Student: A phenylalanine sits on a helix at this site, offering a binder its aromatic ring. The target is a Tlde1 domain-containing protein: MYLCHSFLKNMDFLYEQRSGNFYLADIEDGRALVACGYSGKGQSRNNPVHQDRQALGPLPCGVWRIHPAITHKRLGPIAIPLTQTKGETFGRSAFYIHGDNSRGDYSASSGCIILPRDVRTFVSRSGIGTLTVVPG

The starting binder is a nanobody: QVQLQESGGGLVQPGGSLRLSCAASGFTFSSYYMSWVRQAPGEGREWVSTINLDGSSMYYADSVKGRFTIARDNVKNTLYLLMDSLKSDDTAVYYCARISLDYNPRIYWGQGTQVTVSS

Computed backbone of the complex, before any changes:
């Protein structure tokens, strides 16, 4: 028996908590960075050991499903909902990829991944449904 | 068809410098993010650096930050990597990569150029 379809798409997104690096990854061939973002707030920003901290830690490690982008009342245009399919959320909820604020002071995240608009547009159009988050 | 041809590799002593070039053809060069990725013997590919469409944003792996400089010339359709303060750990085949940022996401790889830093 031969299985197809989802096996034809060898591309994933990968986010590293420590560096904030966001990659397009070919599962078989390697990866290339498309942007550097951030996740989490203050001393917990980009800090893997704080990923269990409510409203402070980076988006937790694991495998995440990428949902269609929305215009979010608070988070703005092209907010991309994420739900974890493998890993631990530590009781945290409401995970997205969304845009930065105008201050540019790393204050837009309480645990979501912050990426530029052009990258979020790319993610939402790509047909890639999986994001892997690792400590980095 | 997409073509990426790397050049400028060679044998260099630690502390030395090299400039890699990647000649691009078969696509609109200025419309794509470009990267350098390297592969040491017996290892997987390691991302080195990425540059956006107009060169206004440049990203580096921590292992090369401060030593390598990525650049692009959108008139000559050429990607560059200026490598300074080379170490033995930089020994690898260096690949030019084109990143598609559309609904058919893909990474296109060149043939590679060997860099060897002899200790």
């Amino acid at each position: 028996m031969y299985l197809c379809h989802s096996f034809l798409k060898n591309m994933d997104f990968l986010y590293e908590q420590r560096s904030g690096n966001f990659y397009l990854a070919d599962i078989e061939d390697g990866r290339a960075l498309v942007a550097c973002g951030y996740s989490g707030k203050g001393q917990s920003r980009n800090n893997p050991v704080h990923q269990d901290r409510q409203a402070l830690g980076p988006l937790p490690c694991g495998v995440w499903r990428i949902h269609p982008a929305i215009t979010h009342k608070r988070l703005g245009p092209i907010a991309i909902p994420l739900t974890q399919t493998k890993g631990e959320t530590f009781g945290r909820s409401a995970f997205y990829i969304h845009g930065d604020n105008s201050r540019g002071d790393y204050s837009a995240s309480s645990g979501c991944i912050i990426l530029p608009r052009d990258v979020r547009t790319f993610v939402s159009r790509s047909g890639i449904g999986t994001l892997t988050v690792v400590p980095g | 068809q997409v073509q990426l041809q790397e050049s400028g590799g060679g044998l260099v002593q630690p502390g030395g410098s090299l400039r890699l070039s990647c000649a691009a053809s078969g696509f609109t060069f200025s419309s794509y993010y470009m990267s350098w990725v390297r592969q040491a013997p017996g290892e997987g590919r390691e991302w080195v650096s990425t540059i956006n469409l107009d060169g206004s944003s440049m990203y580096y792996a921590d292992s090369v930050k401060g030593r390598f400089t990525i650049a692009r010339d959108n008139v000559k359709n050429t990607l560059y990597l200026l490598m300074d303060s080379l170490k033995s750990d930089d020994t690898a085949v260096y690949y030019c990569a084109r990143i598609s940022l559309d609904y058919n996401p893909r990474i296109y790889w060149g043939q590679g150029t060997q860099v060897t830093v002899s200790s």

How do they meet?

Tutor: That ring is the target's F122, numbering each chain sequentially rather than by an antibody scheme. The nanobody's CDR3 loop lies against it, while residues from all three CDR loops and the framework cover the target strand around A32, L33 and V34. Every structure and binding effect here is computed, not measured.

Student: What about I99Y? That CDR3 isoleucine rests on the target's A32 and V34.

Tutor: Computed binding goes down sharply, and no reliable pose emerges. The space against the strand is probably too tight for a tyrosine ring. I99 stays.

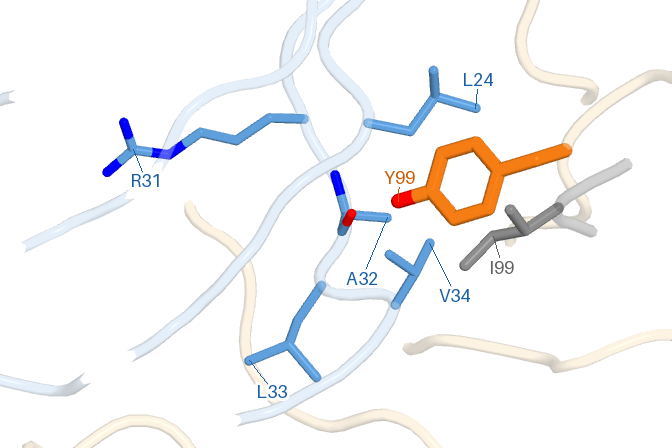
I99Y overlaid on the earlier pose, with the old side chain gray, the new one orange and target residues, including A32 and V34, blue. The close-ups each come from a single predicted structure, whose polar contacts are dashed; the description keeps to bonds found in a majority of the models.

Student: Suppose we combine S35F, Y59M, L101V and Y103T. S35 grazes target A32 and L33, Y59 lies on target L33, A35 and C36, and L101 and Y103 meet target F122 and R125, respectively.

Tutor: That variant is a far poorer predicted binder and is dropped. Its placement is uncertain. It may crowd the strand while thinning contacts elsewhere, but no single swap can be blamed.

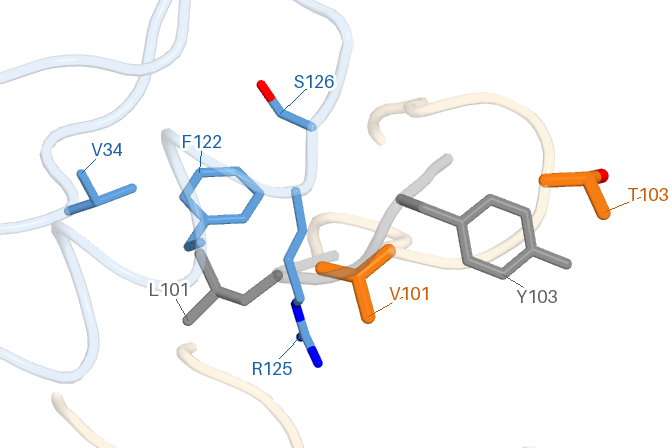
L101V and Y103T on the earlier pose, with target V34, F122, R125 and S126.

Student: And S35R, Y103F, P105L and I107V? Besides the two positions we just saw, this changes P105, which nestles among target L24, F122, S126 and I128, and I107, which touches target M11, L24 and R31.

Tutor: Computed binding falls steeply, with no trustworthy pose, so we keep the start. Burying an arginine or losing proline's hold on the loop could each be responsible.

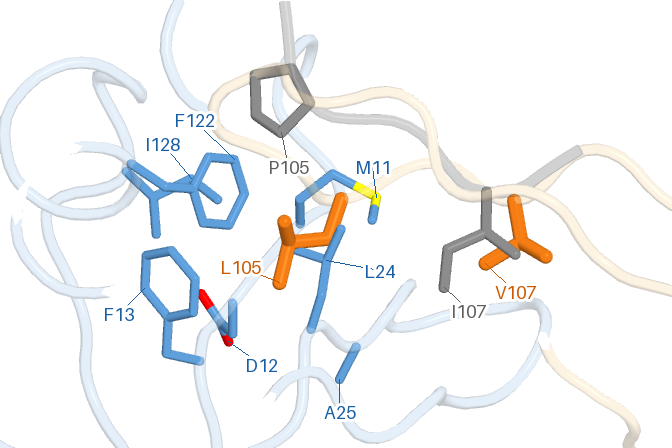
P105L and I107V on the earlier pose, with target M11, L24, F122 and I128.

Student: S100 in CDR3 only brushes the target's L24 and F122. What does S100D do?

Tutor: Computed binding goes up, and this becomes the working design. Aspartate brushes the same residues, so the contacts don't explain the gain.

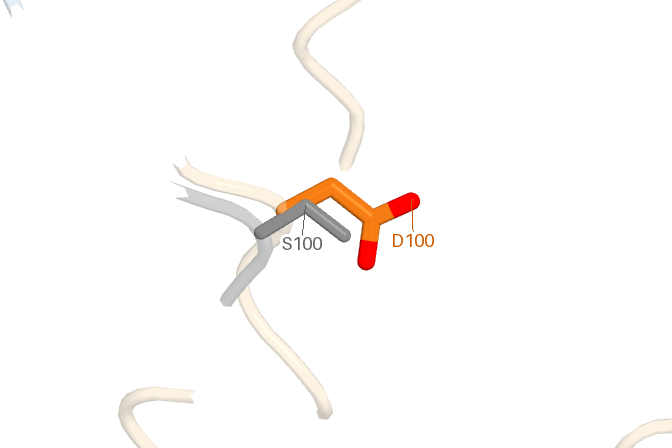
S100D, with no target residue near enough to draw.

Student: How about N104Q, where the asparagine has no lasting contact with the target?

Tutor: It gives a poorer predicted binder, so N104 remains. Glutamine finds no steady partner either, leaving the cause unclear.

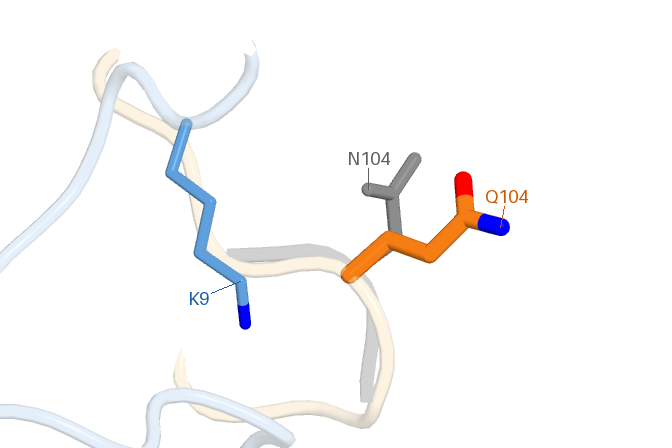
N104Q, shown with target K9.

Student: What if I107, against target M11, L24 and R31, takes the swap I107L?

Tutor: Computed binding goes down, and isoleucine stays. Leucine keeps those neighbours and adds target A32, but the binder's L101 loses target V34. Moving the side chain's branch may shift how the loop sits, so an added contact need not help.

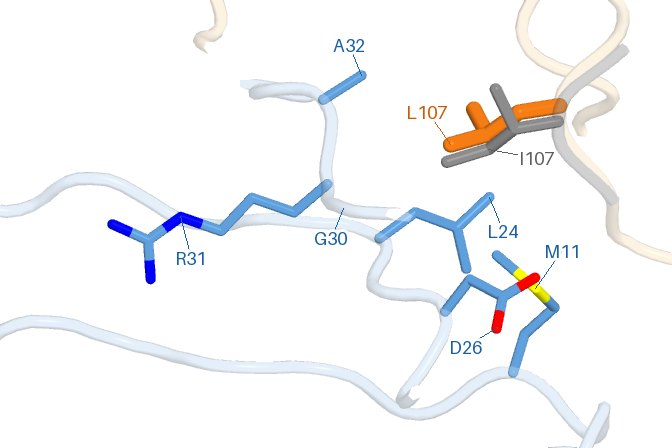
I107L among target M11, L24, R31 and A32.

Student: In the working design, L101 touches target V34 and F122. How does L101F fare?

Tutor: It is a poorer predicted binder and is set aside. The ring meets F122 but not V34, and the binder's P105 comes off target L24. In this setting, the extra bulk seems to disturb the loop's fit.

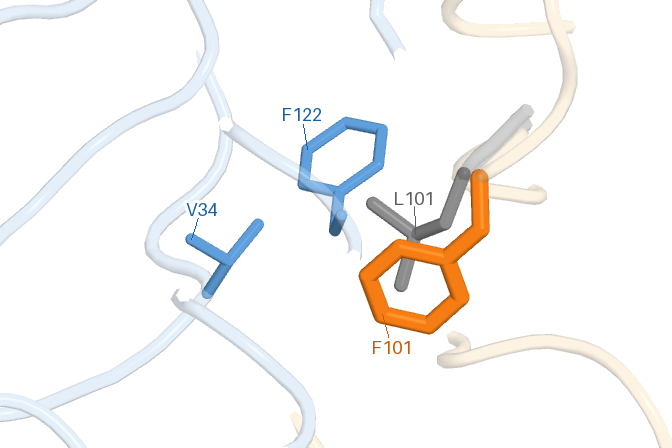
L101F beside target V34 and F122.

Student: Over in CDR2, S57 has no steady partner on the target. What happens with S57R?

Tutor: Computed binding rises, and R57 joins D100 in the working design. Arginine lies against the target's P116 and forms a salt bridge with its D118. It probably helps by carrying a positive charge to an acid that serine cannot reach.

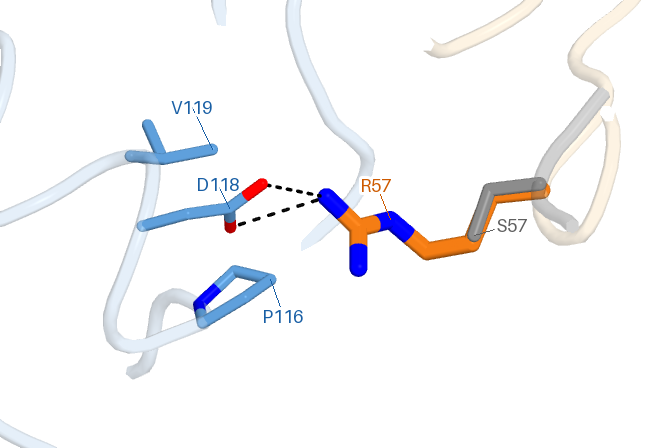
S57R with target P116, D118 and V119.

Student: With R57 present and L101 still on target V34 and F122, what does L101F do?

Tutor: Computed binding is about level, so leucine stays. This time the ring holds both V34 and F122, although the binder's P105 again loses target L24. Keeping V34 may be why the swap now costs little or nothing.

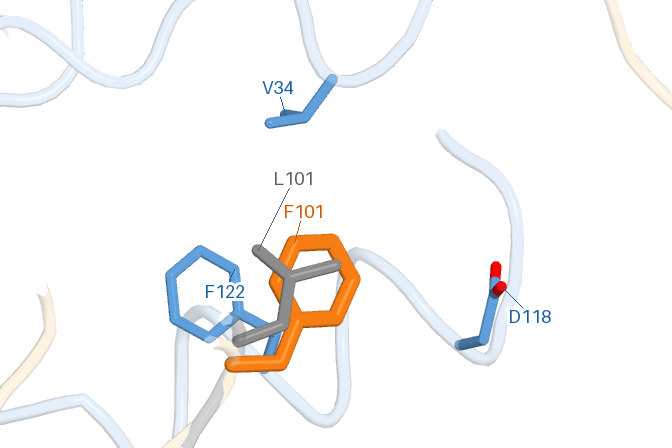
L101F with target V34, D118 and F122.

Student: Take M58K, L101F, Y103D and N104Q together. M58 and N104 lack steady contacts, L101 has the same partners, and Y103 now just grazes target R125 and S126.

Tutor: The combination is a better predicted binder, and all four swaps enter the working design. F101 touches target V34, V119 and F122. D103 grazes target R125 and S126, Q104 brushes target L8 and S126, and K58 has no stable contact. Broader hydrophobic packing or an acid near R125 could contribute, but this variant cannot separate them. Notice that neither L101F nor N104Q helps when tried alone.

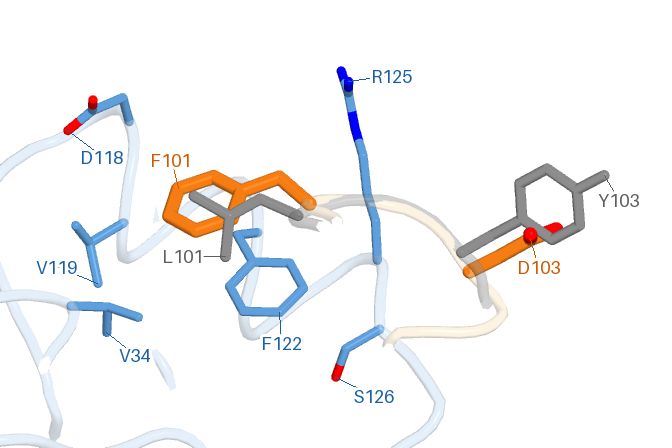
L101F and Y103D with target V34, V119, F122, R125 and S126.

Student: What about reversing one of those with D103Y, given that the aspartate only skims target R125 and S126?

Tutor: Computed binding goes down, so D103 is kept. Tyrosine skims the same pair plus target L8, and the binder's Y33 gains target V119. This isolates a preference for aspartate here, plausibly because attraction to the positive R125 needs no tight packing.

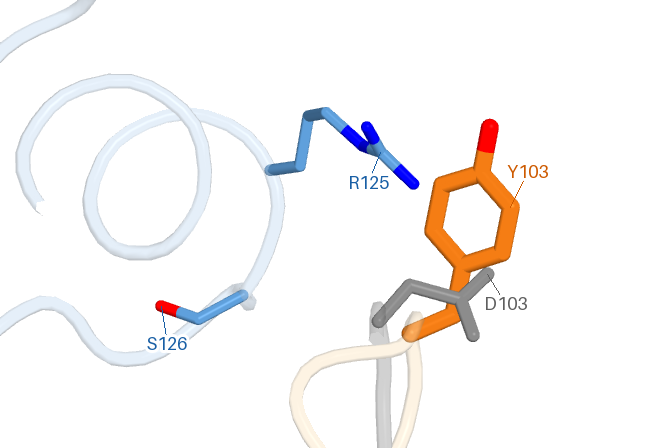
D103Y near target R125 and S126.

Student: Consider I99L, F101I, D102P and P105V. I99 sits on target A32 and V34, and F101 on target V34, V119 and F122. D102 lightly meets target F122, R125 and S126, while P105 lies among target L24, F122, S126 and I128.

Tutor: This is a much poorer predicted binder, without a dependable pose, and it is discarded. Adding one proline and removing another may reshape CDR3, though the other swaps could matter too.

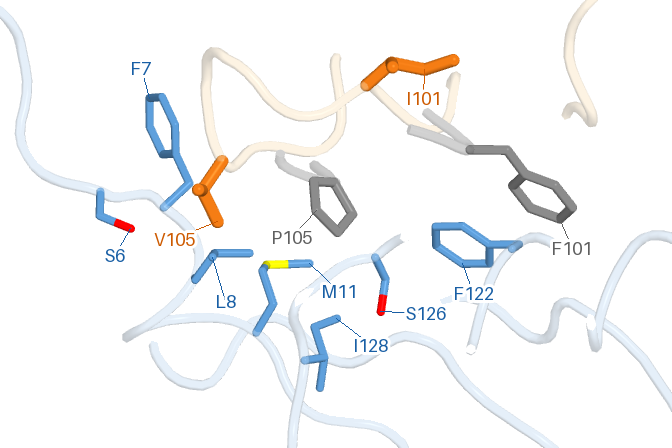
P105V and F101I on the earlier pose, with target L8, M11, F122, S126 and I128.

Student: T50 in CDR2 touches the target's L33 and hydrogen-bonds to its backbone. What comes of T50F?

Tutor: A large drop in computed binding, so threonine stays. Phenylalanine contacts target L33 and V34, and the binder's R45 gains a hydrogen bond to the backbone of target D29, but the bond to L33 is gone. A bulky ring apparently cannot stand in for a small hydroxyl-bearing side chain against this strand.

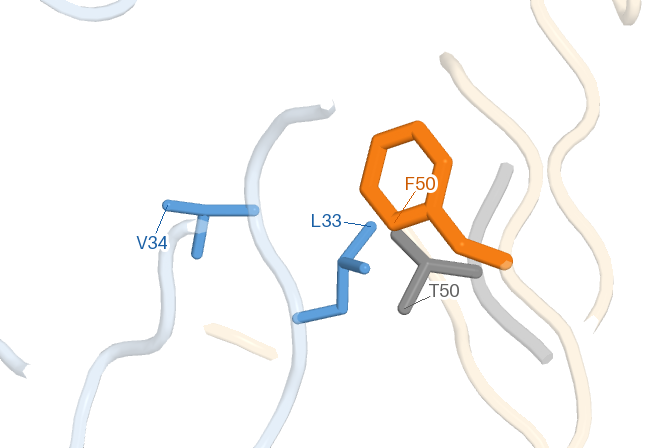
T50F beside target L33 and V34.

Student: Y33 in CDR1 hydrogen-bonds to the target's D118. How does Y33K do?

Tutor: Computed binding goes far down, and Y33 is retained. There is no reliable pose to inspect. Lysine could pair with an acid in principle, but tyrosine's rigid ring may position its hydroxyl and fill space in a way a flexible chain cannot.

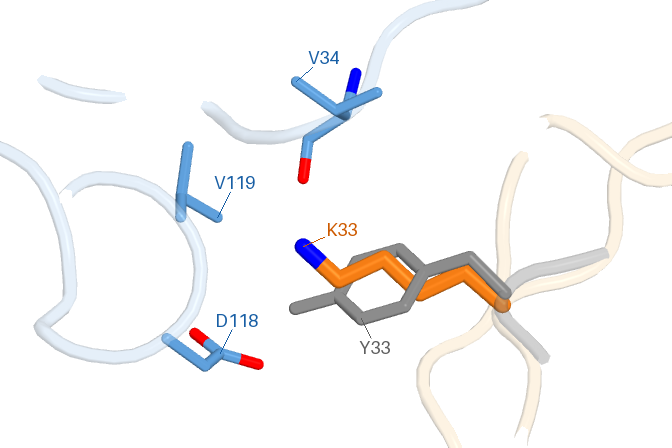
Y33K on the earlier pose, with target V34, D118 and V119.

Student: And Y33N, R57S, Y59N and F101Y? Y33 and R57 both engage target D118, with R57 also on target P116. Y59 covers target L33, A35 and C36, and F101 covers target V34, V119 and F122.

Tutor: The result is a far poorer predicted binder that cannot be placed with confidence, and none of it is kept. Shortening both partners of D118 is a plausible cause, mixed up with losing the ring at 59 and adding a hydroxyl at 101.

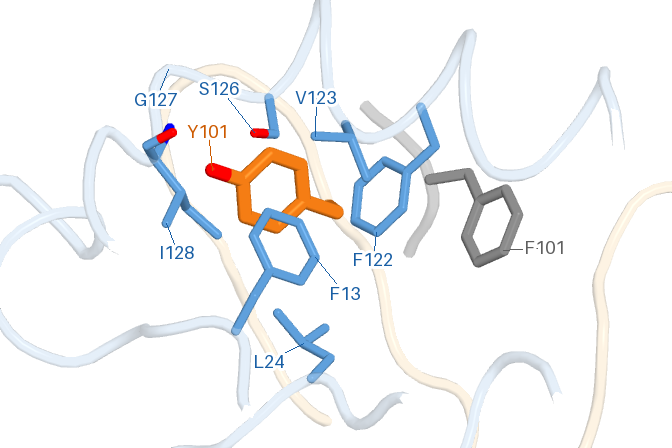
F101Y on the earlier pose, with target L24, F122, S126 and I128.

Student: What does R57W do, replacing the arginine that lies on target P116 and pairs with target D118?

Tutor: It sends computed binding sharply down, so R57 stays. No convincing pose is found. Tryptophan cannot form the salt bridge, and its broad ring may not fit there.

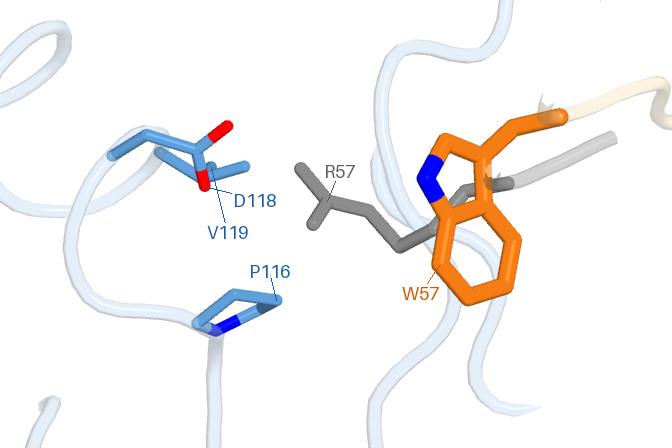
R57W on the earlier pose, with target P116, D118 and V119.

Student: Which design comes out best overall?

Tutor: The working design carrying S57R, M58K, S100D, L101F, Y103D and N104Q. It is a far better predicted binder than the start, with a confidently modelled interface: QVQLQESGGGLVQPGGSLRLSCAASGFTFSSYYMSWVRQAPGEGREWVSTINLDGSRKYYADSVKGRFTIARDNVKNTLYLLMDSLKSDDTAVYYCARIDFDDQPRIYWGQGTQVTVSS

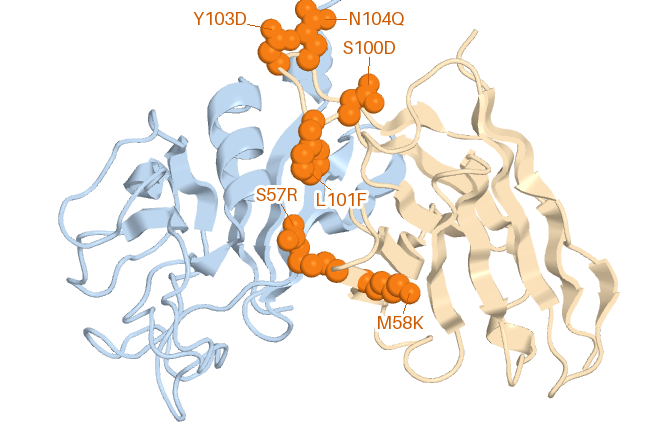
The whole final complex, with the target pale blue, the binder pale orange and side chains that differ from the start as orange spheres.

Student: So what does this target want from a binder?

Tutor: The predictions favor close hydrophobic cover of the target strand from A32 to C36, supplied by the binder's W47, Y59 and I99, with the small T50 bonding to the strand's backbone. Around target F122 and L24, they favor nonpolar CDR3 side chains: P105, isoleucine over leucine at 107, and leucine or phenylalanine at 101, depending on the surrounding sequence.

They also favor partners for the target's charges. Its D118 takes a hydrogen bond from the binder's Y33 and a salt bridge from R57, its D29 pairs with the binder's R45, and its R125 has the binder's D103 nearby. Aspartate is preferred at binder position 100 too, for no evident reason. The binder's R45 and W47 are never varied, and Y59 and P105 change only in groups, so their requirements are less certain.

The predictions argue against large rings at binder positions 50, 57 and 99, against lysine at 33 and, more tentatively, against bulk at 35 or moving the proline in CDR3.